User: The surface to be bound here is awkward. It has a large flat tryptophan beside two arginines, then loops rich in glycine and proline that offer mostly backbone, then a few small greasy residues. A binder has to cover the tryptophan, deal with the positive charge and still find polar partners along the loops. The target is a bacterial Rieske 2Fe-2S domain-containing protein, and the binder is an antibody Fv.
Target sequence: MAAPLPLLLCRLDELADGAARGFDPAGCGQDSILMVRQGTHLYGYRDLCPHYGDTPMAWRRHAYLNADGTHIVCAAHGALFEIDSGACVRGPCLGQALTPIALTVDASGNVLLTSD
Starting binder, heavy then light chain: VH: DVQLQESGPSLVKPSQTLSLTCSVTGDTVEYLFLSWIRKFPGNRLEYMGYVDVEGDTEYNPSLKSRISITRDTSKNQYYLDLNSVTTEDTATYYCANIPLEYWGQGTLVTVSA VL: DIVLTQSPATLSVTPGNSVSLSCRASQSIESWLHWYQQKSHESPRLLIKYASTRVSGIPSRFSGSGSGTDFTLSINSVETEDFGMYFCQQSYGFPPTFGGGTKLEIK

Folding the sequences together gives this model.
Amino acid sequence: MAAPLPLLLCRLDELADGAARGFDPAGCGQDSILMVRQGTHLYGYRDLCPHYGDTPMAWRRHAYLNADGTHIVCAAHGALFEIDSGACVRGPCLGQALTPIALTVDASGNVLLTSD
Amino acid sequence: DVQLQESGPSLVKPSQTLSLTCSVTGDTVEYLFLSWIRKFPGNRLEYMGYVDVEGDTEYNPSLKSRISITRDTSKNQYYLDLNSVTTEDTATYYCANIPLEYWGQGTLVTVSA
Amino acid sequence: DIVLTQSPATLSVTPGNSVSLSCRASQSIESWLHWYQQKSHESPRLLIKYASTRVSGIPSRFSGSGSGTDFTLSINSVETEDFGMYFCQQSYGFPPTFGGGTKLEIK
Repeated sequence: MAAPLPLLLCRLDELADGAARGFDPAGCGQDSILMVRQGTHLYGYRDLCPHYGDTPMAWRRHAYLNADGTHIVCAAHGALFEIDSGACVRGPCLGQALTPIALTVDASGNVLLTSD
Repeated sequence: DVQLQESGPSLVKPSQTLSLTCSVTGDTVEYLFLSWIRKFPGNRLEYMGYVDVEGDTEYNPSLKSRISITRDTSKNQYYLDLNSVTTEDTATYYCANIPLEYWGQGTLVTVSA
Repeated sequence: DIVLTQSPATLSVTPGNSVSLSCRASQSIESWLHWYQQKSHESPRLLIKYASTRVSGIPSRFSGSGSGTDFTLSINSVETEDFGMYFCQQSYGFPPTFGGGTKLEIK
């Protein structure tokens, strides 16, 4: 039985401004979605490095950002990505981008996955 | 493929600084996060810390006052300095990428008077 | 630090038999648990990531299970090349930590 969309991922206030977090909505034991908050904006992407098409981005739980919080990083290959577009700006993935995920925040502050 | 190899002295005296080099070769060497891990006699492994692709570091709190990890990207080399060593620092030292998939061969460092 | 306790410390097994190695965490680490093999005079080799995902090129006789605090590495029909040390490692928190290891040896 598949969970229907839209799917609740978290509450907005559970993710601090400037923080990132992974999600495993299918319950497979490995995160498949990453999310980054910048102010009131949320940016969601597949947890999948485009370099080889199947490489997870984080080496440890929720570790999706570089040290100063300015870029999304693939720990395996060191690629850096723009938070607000997913575009690769450094490393072996230049010319490629993360796959965006459609997210919404409802009036009650729930963060919902609305399509895949 | 990525290949890693540790080098440095095999014997260090107490109170001295242990200094090791990790030389990296292969396809994507300029993009590595580089970790140092050590294995003590008795097979206990300890993660020491890493340096990221921008040169920022995070260290095991147990070593924070004594450890420094640096890199020279023009030489594809990474360095471990561990200050004020004692015989309890005797171990086999490894460098590895993150997520700890590619490891060097390891180098035994004995700390002895 | 998150403590990982591996048991048993040593397993003696006749090739062809199956074994299970245990790793227990001092707190929930969800599925952020990884398994390594280290043979004598070799570097560690990653076998299983995220509790149950076998790394490409690792024989299918290796499998991982568990979540939370209790994890198992299973080796179905042990081969002579499988003898050596096995370590679990968590990446839930910093620093990453390792279990004390299980030595798999010929009976």
How should the answers be read?

Model: As predictions. The complexes are modelled and each binding effect is judged by computation from the model, so nothing here is a laboratory measurement. H: and L: mark the binder's chains, and numbers simply count along each chain. Each variant is compared with the best design so far, and only one predicted to be better replaces it.

User: Start with H:F33L/L:Y92E. H:F33, in CDR-H1, packs against the target's V73 and A75, and L:Y92, in CDR-L3, lies against its R61. Up, down or flat?

Model: Down, by prediction, so the starting design stands. Neither new side chain is placed confidently, so the contacts can't explain the drop. A glutamate might be expected to suit R61, but the pair doesn't show which swap does the harm.

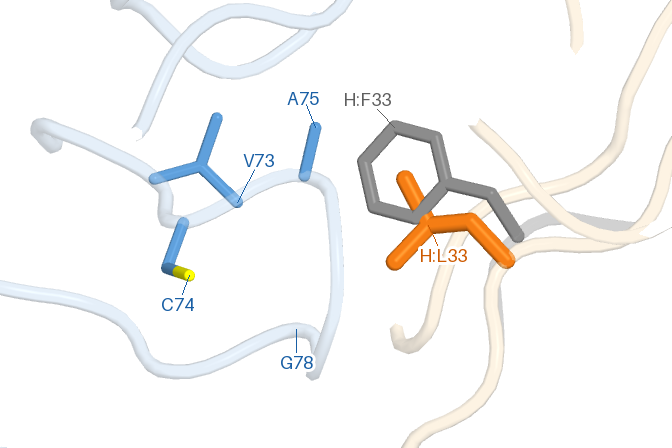
H:F33L beside the target's V73, C74, A75 and G78, with the old side chain in gray, the new one in orange and the target in blue. Each close-up shows one of several predicted models, with close polar atoms joined by dashes; only those that persist from model to model count as bonds in the text.

User: Next, H:V53I/H:E58Q, both in CDR-H2. H:V53 packs on the target's G78, and H:E58 forms a salt bridge with R60. Does this give better affinity than the best design so far?

Model: No, poorer predicted affinity, and the swaps are dropped. H:I53 actually gains contacts, reaching G78, L80 and R90, with a hydrogen bond from its own backbone to R90. H:Q58 hardly meets R60. Glutamine has no charge to pair with arginine, which may be the cost, though the two swaps aren't separated.

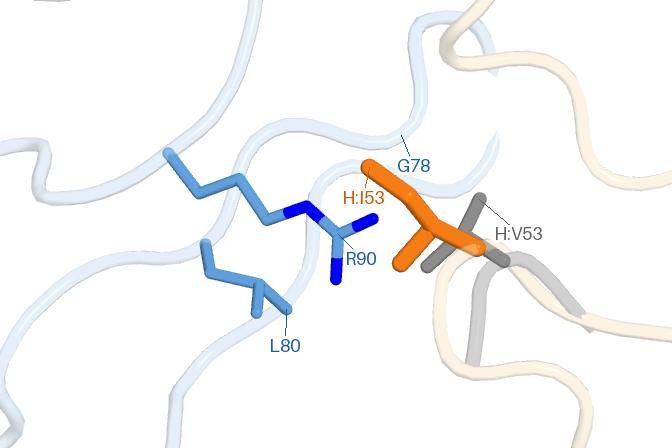
H:V53I near the target's G78, L80 and R90.

User: Take L:S91Y, in CDR-L3. The serine's side chain hydrogen-bonds to the backbone of the target's W59 and touches R60, while its backbone pairs with that of R61. Enhancing, reducing or neutral?

Model: Affinity-neutral, as predicted, so the serine stays. The tyrosine packs on W59 and R60 and keeps the backbone pairing with R61, but the side-chain hydrogen bond is gone. Aromatic contact probably makes up for the lost polar one.

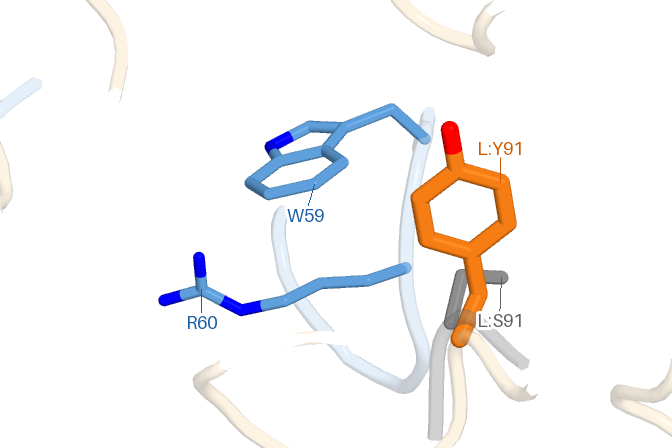
L:S91Y against the target's W59 and R60.

User: What about H:Y50D/H:I98V? H:Y50 in CDR-H2 and H:I98 in CDR-H3 both pack on the target's W59. Where does the variant land?

Model: On par with the best design so far, in the model, so nothing changes. H:D50 has no lasting contact with the target, while H:V98 still covers W59. H:P99, L:W32 and L:S91 now touch that tryptophan too, although L:F94 lets go of it and L:S91 leaves R60. The neighbours may be making up for the missing tyrosine.

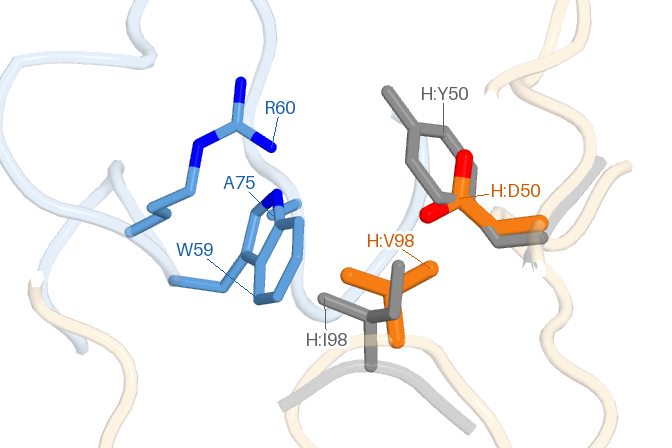
H:Y50D and H:I98V around the target's W59, R60 and A75.

User: H:D56E only lengthens an acidic side chain in CDR-H2. The aspartate sits against the target's A67. Does the swap favour binding or disfavour it?

Model: It disfavours it, by prediction, and the aspartate stays. The glutamate still rests on A67, and L:W32 even gains contact with W59. The charge is unchanged, so the extra length is the only obvious suspect, and the contacts don't show how it hurts.

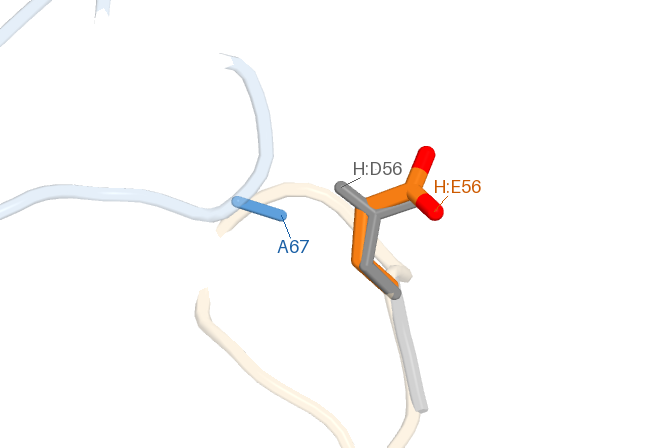
H:D56E beside the target's A67.

User: Consider H:E54D/H:P99L. H:E54, in CDR-H2, hydrogen-bonds to the target's N66 and packs on L80. H:P99, in CDR-H3, touches A76. Is this likely to be harmful?

Model: No, likely neutral, so neither swap is adopted. H:D54 keeps the bond to N66 and gains a salt bridge with R90, but sits near the like charge of D68. H:L99 spreads over W59, A75 and A76, and H:Y31 reaches R90. Against that, L:S91 loses its side-chain bond to W59's backbone and its contact with R60. Gains and losses seem to cancel.

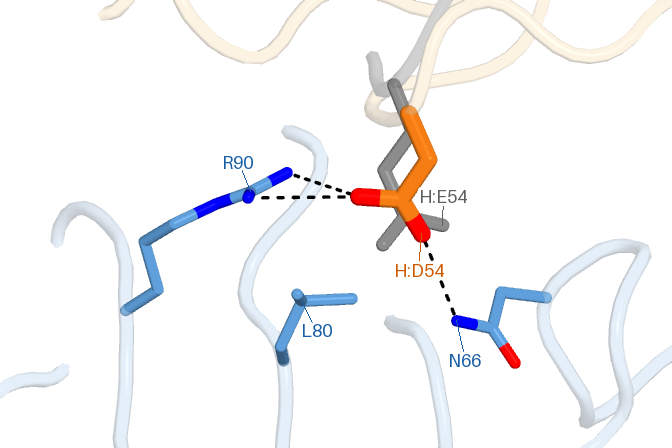
H:E54D near the target's N66, L80 and R90.

User: H:F33I puts a branched aliphatic residue where the phenylalanine packs on the target's V73 and A75. Up, down or flat?

Model: Down, the model predicts, and the phenylalanine is kept. The isoleucine packs on A75 and G78 instead, giving up V73, while H:P99 picks up W59. The number of contacts hardly suffers, so they don't really explain the loss.

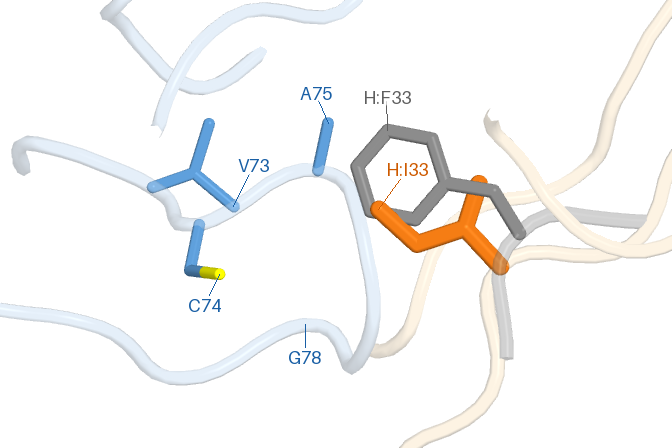
H:F33I facing the target's V73, C74, A75 and G78.

User: Now L:W32I, in CDR-L1. The tryptophan lies against both of the target's arginines, R60 and R61. Does isoleucine give better affinity?

Model: No, far poorer affinity is predicted, and the tryptophan stays. The isoleucine has no confident placement, so there are no new contacts to read. A likely reason is that a broad aromatic ring stacks well against arginine, and isoleucine has no ring to offer.

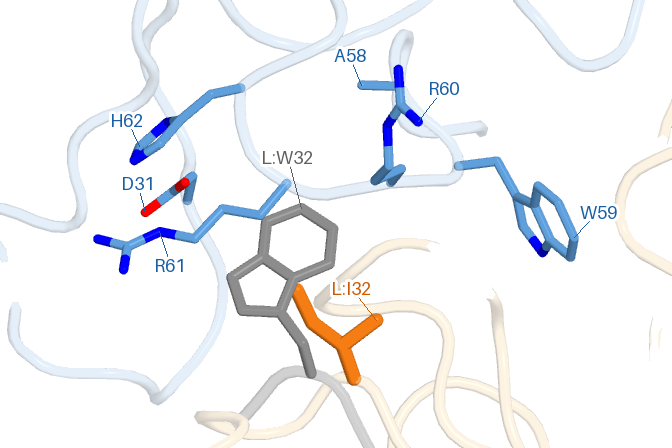
L:W32I among the target's D31, A58, W59, R60, R61 and H62.

User: Then H:Y31I/L:Y50H. H:Y31, in CDR-H1, pairs backbone to backbone with the target's G78 and packs on G91 and P92. L:Y50, in CDR-L2, packs on Q30, and its side chain hydrogen-bonds to A58's backbone. How would you categorise it?

Model: Affinity-reducing, as predicted, so both tyrosines remain. H:I31 holds no steady contact with the target. L:H50 stays on Q30 but loses the bond to A58, and H:V53 gains L80. Both positions give something up, so the blame can't be divided between them.

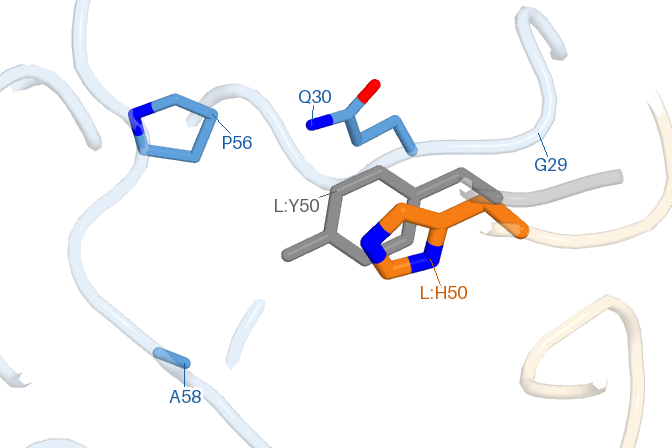
L:Y50H near the target's G29, Q30, P56 and A58.

User: H:F33G removes the side chain altogether, along with the packing on the target's V73 and A75. Where does that land?

Model: On par, in the prediction, so the design isn't updated. The glycine has no steady contact of its own. Elsewhere H:T28 reaches P92, H:E54 packs on N66 and H:P99 meets W59, which may compensate. So the phenylalanine ring doesn't look essential, and its loss alone can't be why isoleucine does worse.

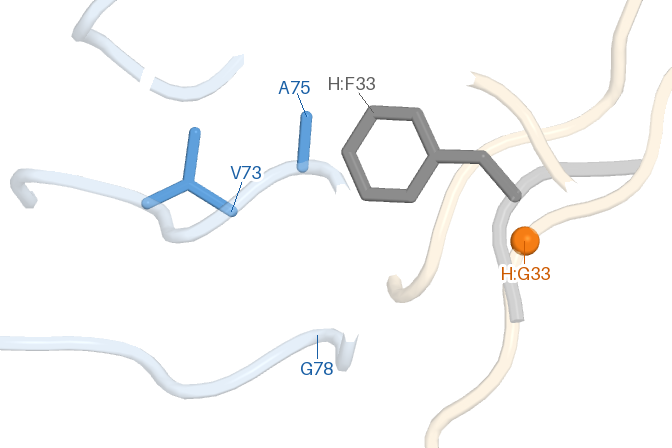
H:F33G opposite the target's V73, A75 and G78.

User: L:P96F brings an aromatic ring into CDR-L3, where the proline packs on the target's W59. Does it favour binding?

Model: It favours it, by prediction, and L:F96 becomes part of the best design so far. The phenylalanine covers W59 and also R60. H:P99, L:W32 and L:H34 join in on W59, while H:Y50 and L:F94 leave it and L:S91 leaves R60. The likely gain is a larger aromatic surface against a tryptophan and an arginine.

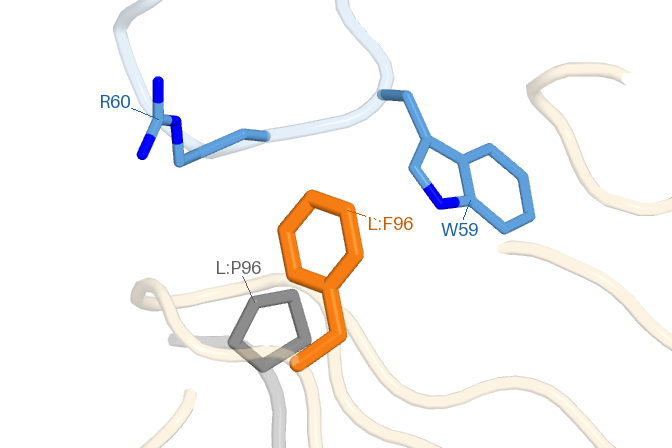
L:P96F against the target's W59 and R60.

User: With L:F96 in place, try H:V53Q/H:P99R. H:V53 packs on the target's G78, and H:P99 now touches W59 and A76. Is the variant likely to be harmful?

Model: No, likely beneficial, and both swaps are carried forward. The side chain of H:Q53 hydrogen-bonds to G78's backbone and still packs there. That of H:R99 bonds to P56's backbone and rests on A76. H:Y31 gains G78 and H:F33 gains W59, while H:E54 loses L80 and both L:W32 and L:H34 lose W59. Polar side chains probably suit exposed loop backbone, but the pair shares the credit.

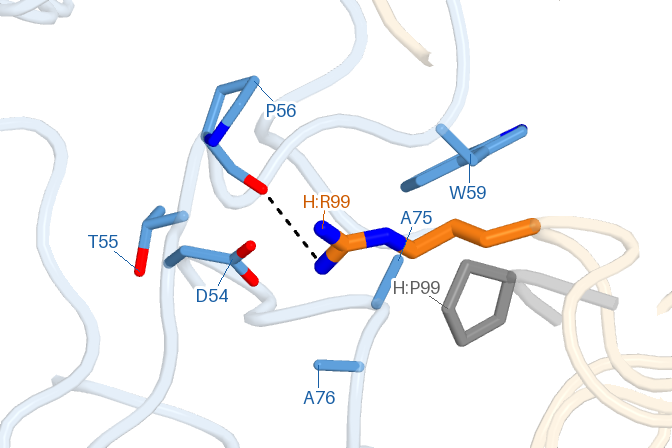
H:P99R near the target's D54, T55, P56, W59, A75 and A76.

User: L:W32L tries another aliphatic residue where the tryptophan covers the target's R60 and R61. Up, down or flat?

Model: Down, and by a wide margin in the prediction, so the tryptophan stays. The leucine reaches only R61. L:Y92 loses its hydrogen bond to R61, and L:F96 comes away from R60. As with isoleucine, the missing aromatic ring is the likeliest cause.

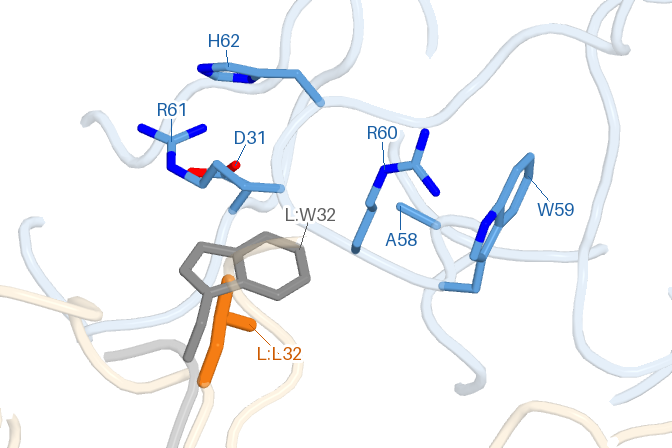
L:W32L among the target's D31, A58, W59, R60, R61 and H62.

User: And L:Y50R? The tyrosine currently packs on the target's Q30 and P56. Is the affinity better?

Model: No, poorer affinity is predicted, and the tyrosine is kept. The arginine's side chain hydrogen-bonds to G29's backbone, as does that of L:S31, but L:Y92 loses its bond to R61. The new polar contacts apparently don't repay the packing lost from Q30 and P56.

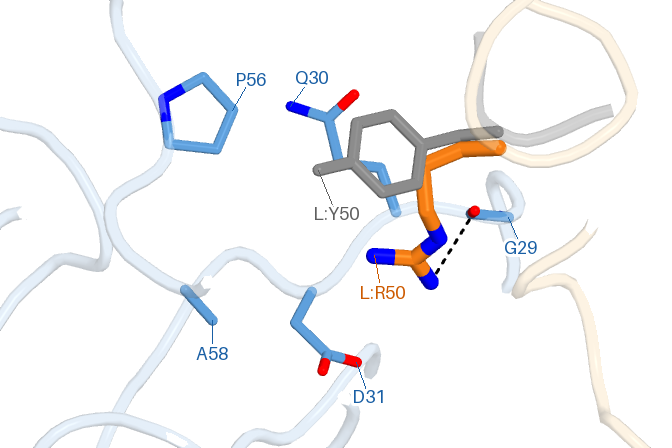
L:Y50R near the target's G29, Q30, D31, P56 and A58.

User: H:F33P returns to CDR-H1, where the phenylalanine now packs on the target's W59 and V73. Enhancing, reducing or neutral?

Model: Affinity-enhancing, as predicted, and H:P33 joins the best design so far. The proline packs on H77 and G78. H:T28 now touches H51 and H77 and hydrogen-bonds to H77, while H:Y31 leaves P92 and the side chain of H:Q53 loses its bond to G78's backbone. The new threonine contacts may be what pays. Small size alone isn't the answer, since glycine is only neutral here.

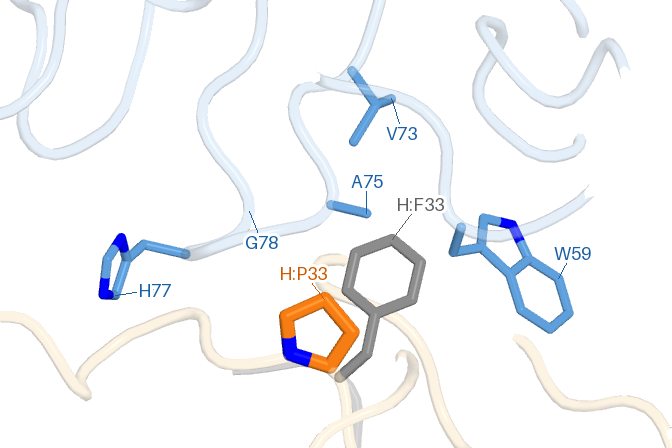
H:F33P near the target's W59, V73, A75, H77 and G78.

User: L:S91R places a positive charge in CDR-L3, where the serine's backbone pairs with that of the target's R61. Where does it land?

Model: Below the best design so far, by prediction, so the serine stays. The arginine's side chain bonds to W59's backbone and L:W32 gains W59, but the pairing with R61 disappears, L:S31 leaves G29 and L:F94 leaves W59. Another positive charge beside R60 and R61 is probably unwelcome. The uncharged tyrosine, tried earlier, is neutral.

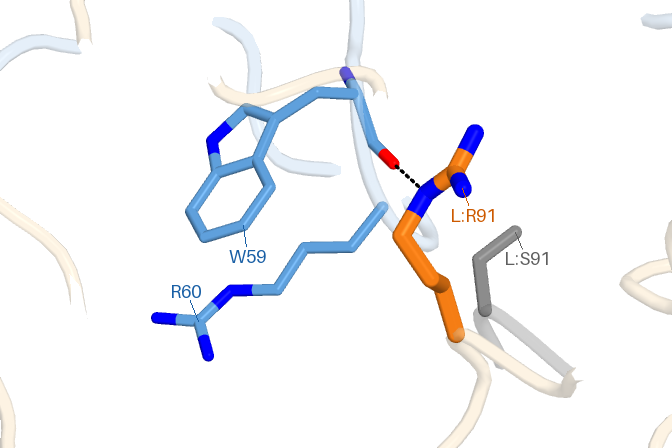
L:S91R beside the target's W59 and R60.

User: H:Y31F removes just a hydroxyl. The tyrosine packs on the target's G78, R90 and G91. Does the swap favour binding or disfavour it?

Model: Neither, it seems from the model, and the tyrosine is retained. The phenylalanine packs on the same three residues, so the hydroxyl appears to add little.

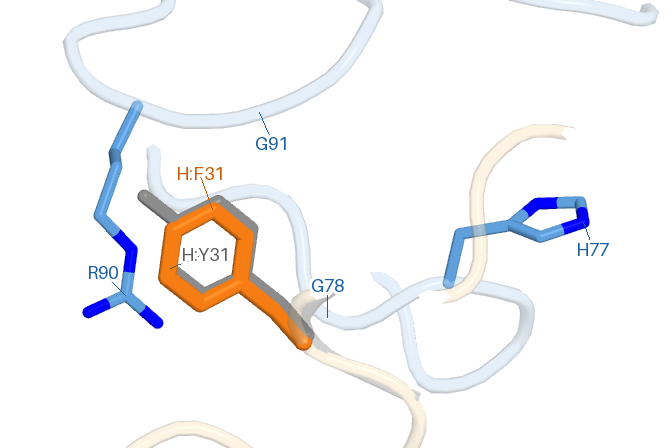
H:Y31F over the target's H77, G78, R90 and G91.

User: Finally for CDR-H1, H:T28W. The threonine packs on the target's H51, H77 and P92 and hydrogen-bonds to H77. Is a tryptophan likely to be harmful?

Model: No, likely neutral, so the threonine stays. The tryptophan packs on H51, H77, G91 and P92 but gives up the hydrogen bond, and H:Y31 loses G78 and G91. More aromatic surface here seems only to offset what is lost.

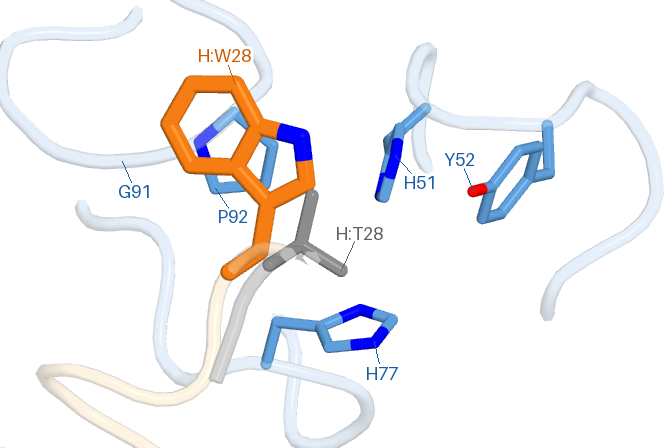
H:T28W near the target's H51, Y52, H77, G91 and P92.

User: Which design comes out on top?

Model: The one carrying H:F33P, H:V53Q, H:P99R and L:P96F, which is predicted to bind far better than the starting binder.
Best design, heavy then light chain: VH: DVQLQESGPSLVKPSQTLSLTCSVTGDTVEYLPLSWIRKFPGNRLEYMGYVDQEGDTEYNPSLKSRISITRDTSKNQYYLDLNSVTTEDTATYYCANIRLEYWGQGTLVTVSA VL: DIVLTQSPATLSVTPGNSVSLSCRASQSIESWLHWYQQKSHESPRLLIKYASTRVSGIPSRFSGSGSGTDFTLSINSVETEDFGMYFCQQSYGFPFTFGGGTKLEIK

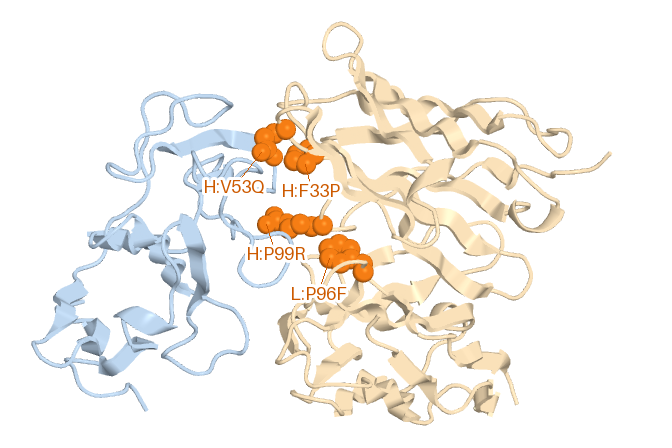
The whole complex, with the target in pale blue, the binder in pale orange and the side chains that differ from the start as orange spheres.

User: So what does this target want from a binder?

Model: The predictions favor aromatic cover over W59, R60 and R61 above all. L:32 should stay tryptophan, since both aliphatic swaps cost a great deal, and L:96 gains from phenylalanine. L:50 is best left as tyrosine: arginine alone is worse, and histidine is worse in a pair. L:91 tolerates serine or tyrosine but not another positive charge.

Along the loops, polar side chains look useful. Glutamine at H:53 and arginine at H:99 help as a pair, their separate shares unknown. H:56 should stay aspartate, because even glutamate is worse. Keeping glutamate at H:58 to face R60 is sensible, though its loss is tested only alongside another swap.

In CDR-H1, H:33 favors proline and tolerates glycine. Isoleucine there is worse, and leucine is worse in a pair. H:31 accepts tyrosine or phenylalanine, while H:28 gains nothing from tryptophan.

So avoid aliphatics at L:32 and extra positive charge at L:91, and don't count contacts alone: several variants gain some and still fall behind. All of this is computed, and whether any of these designs truly binds remains unknown.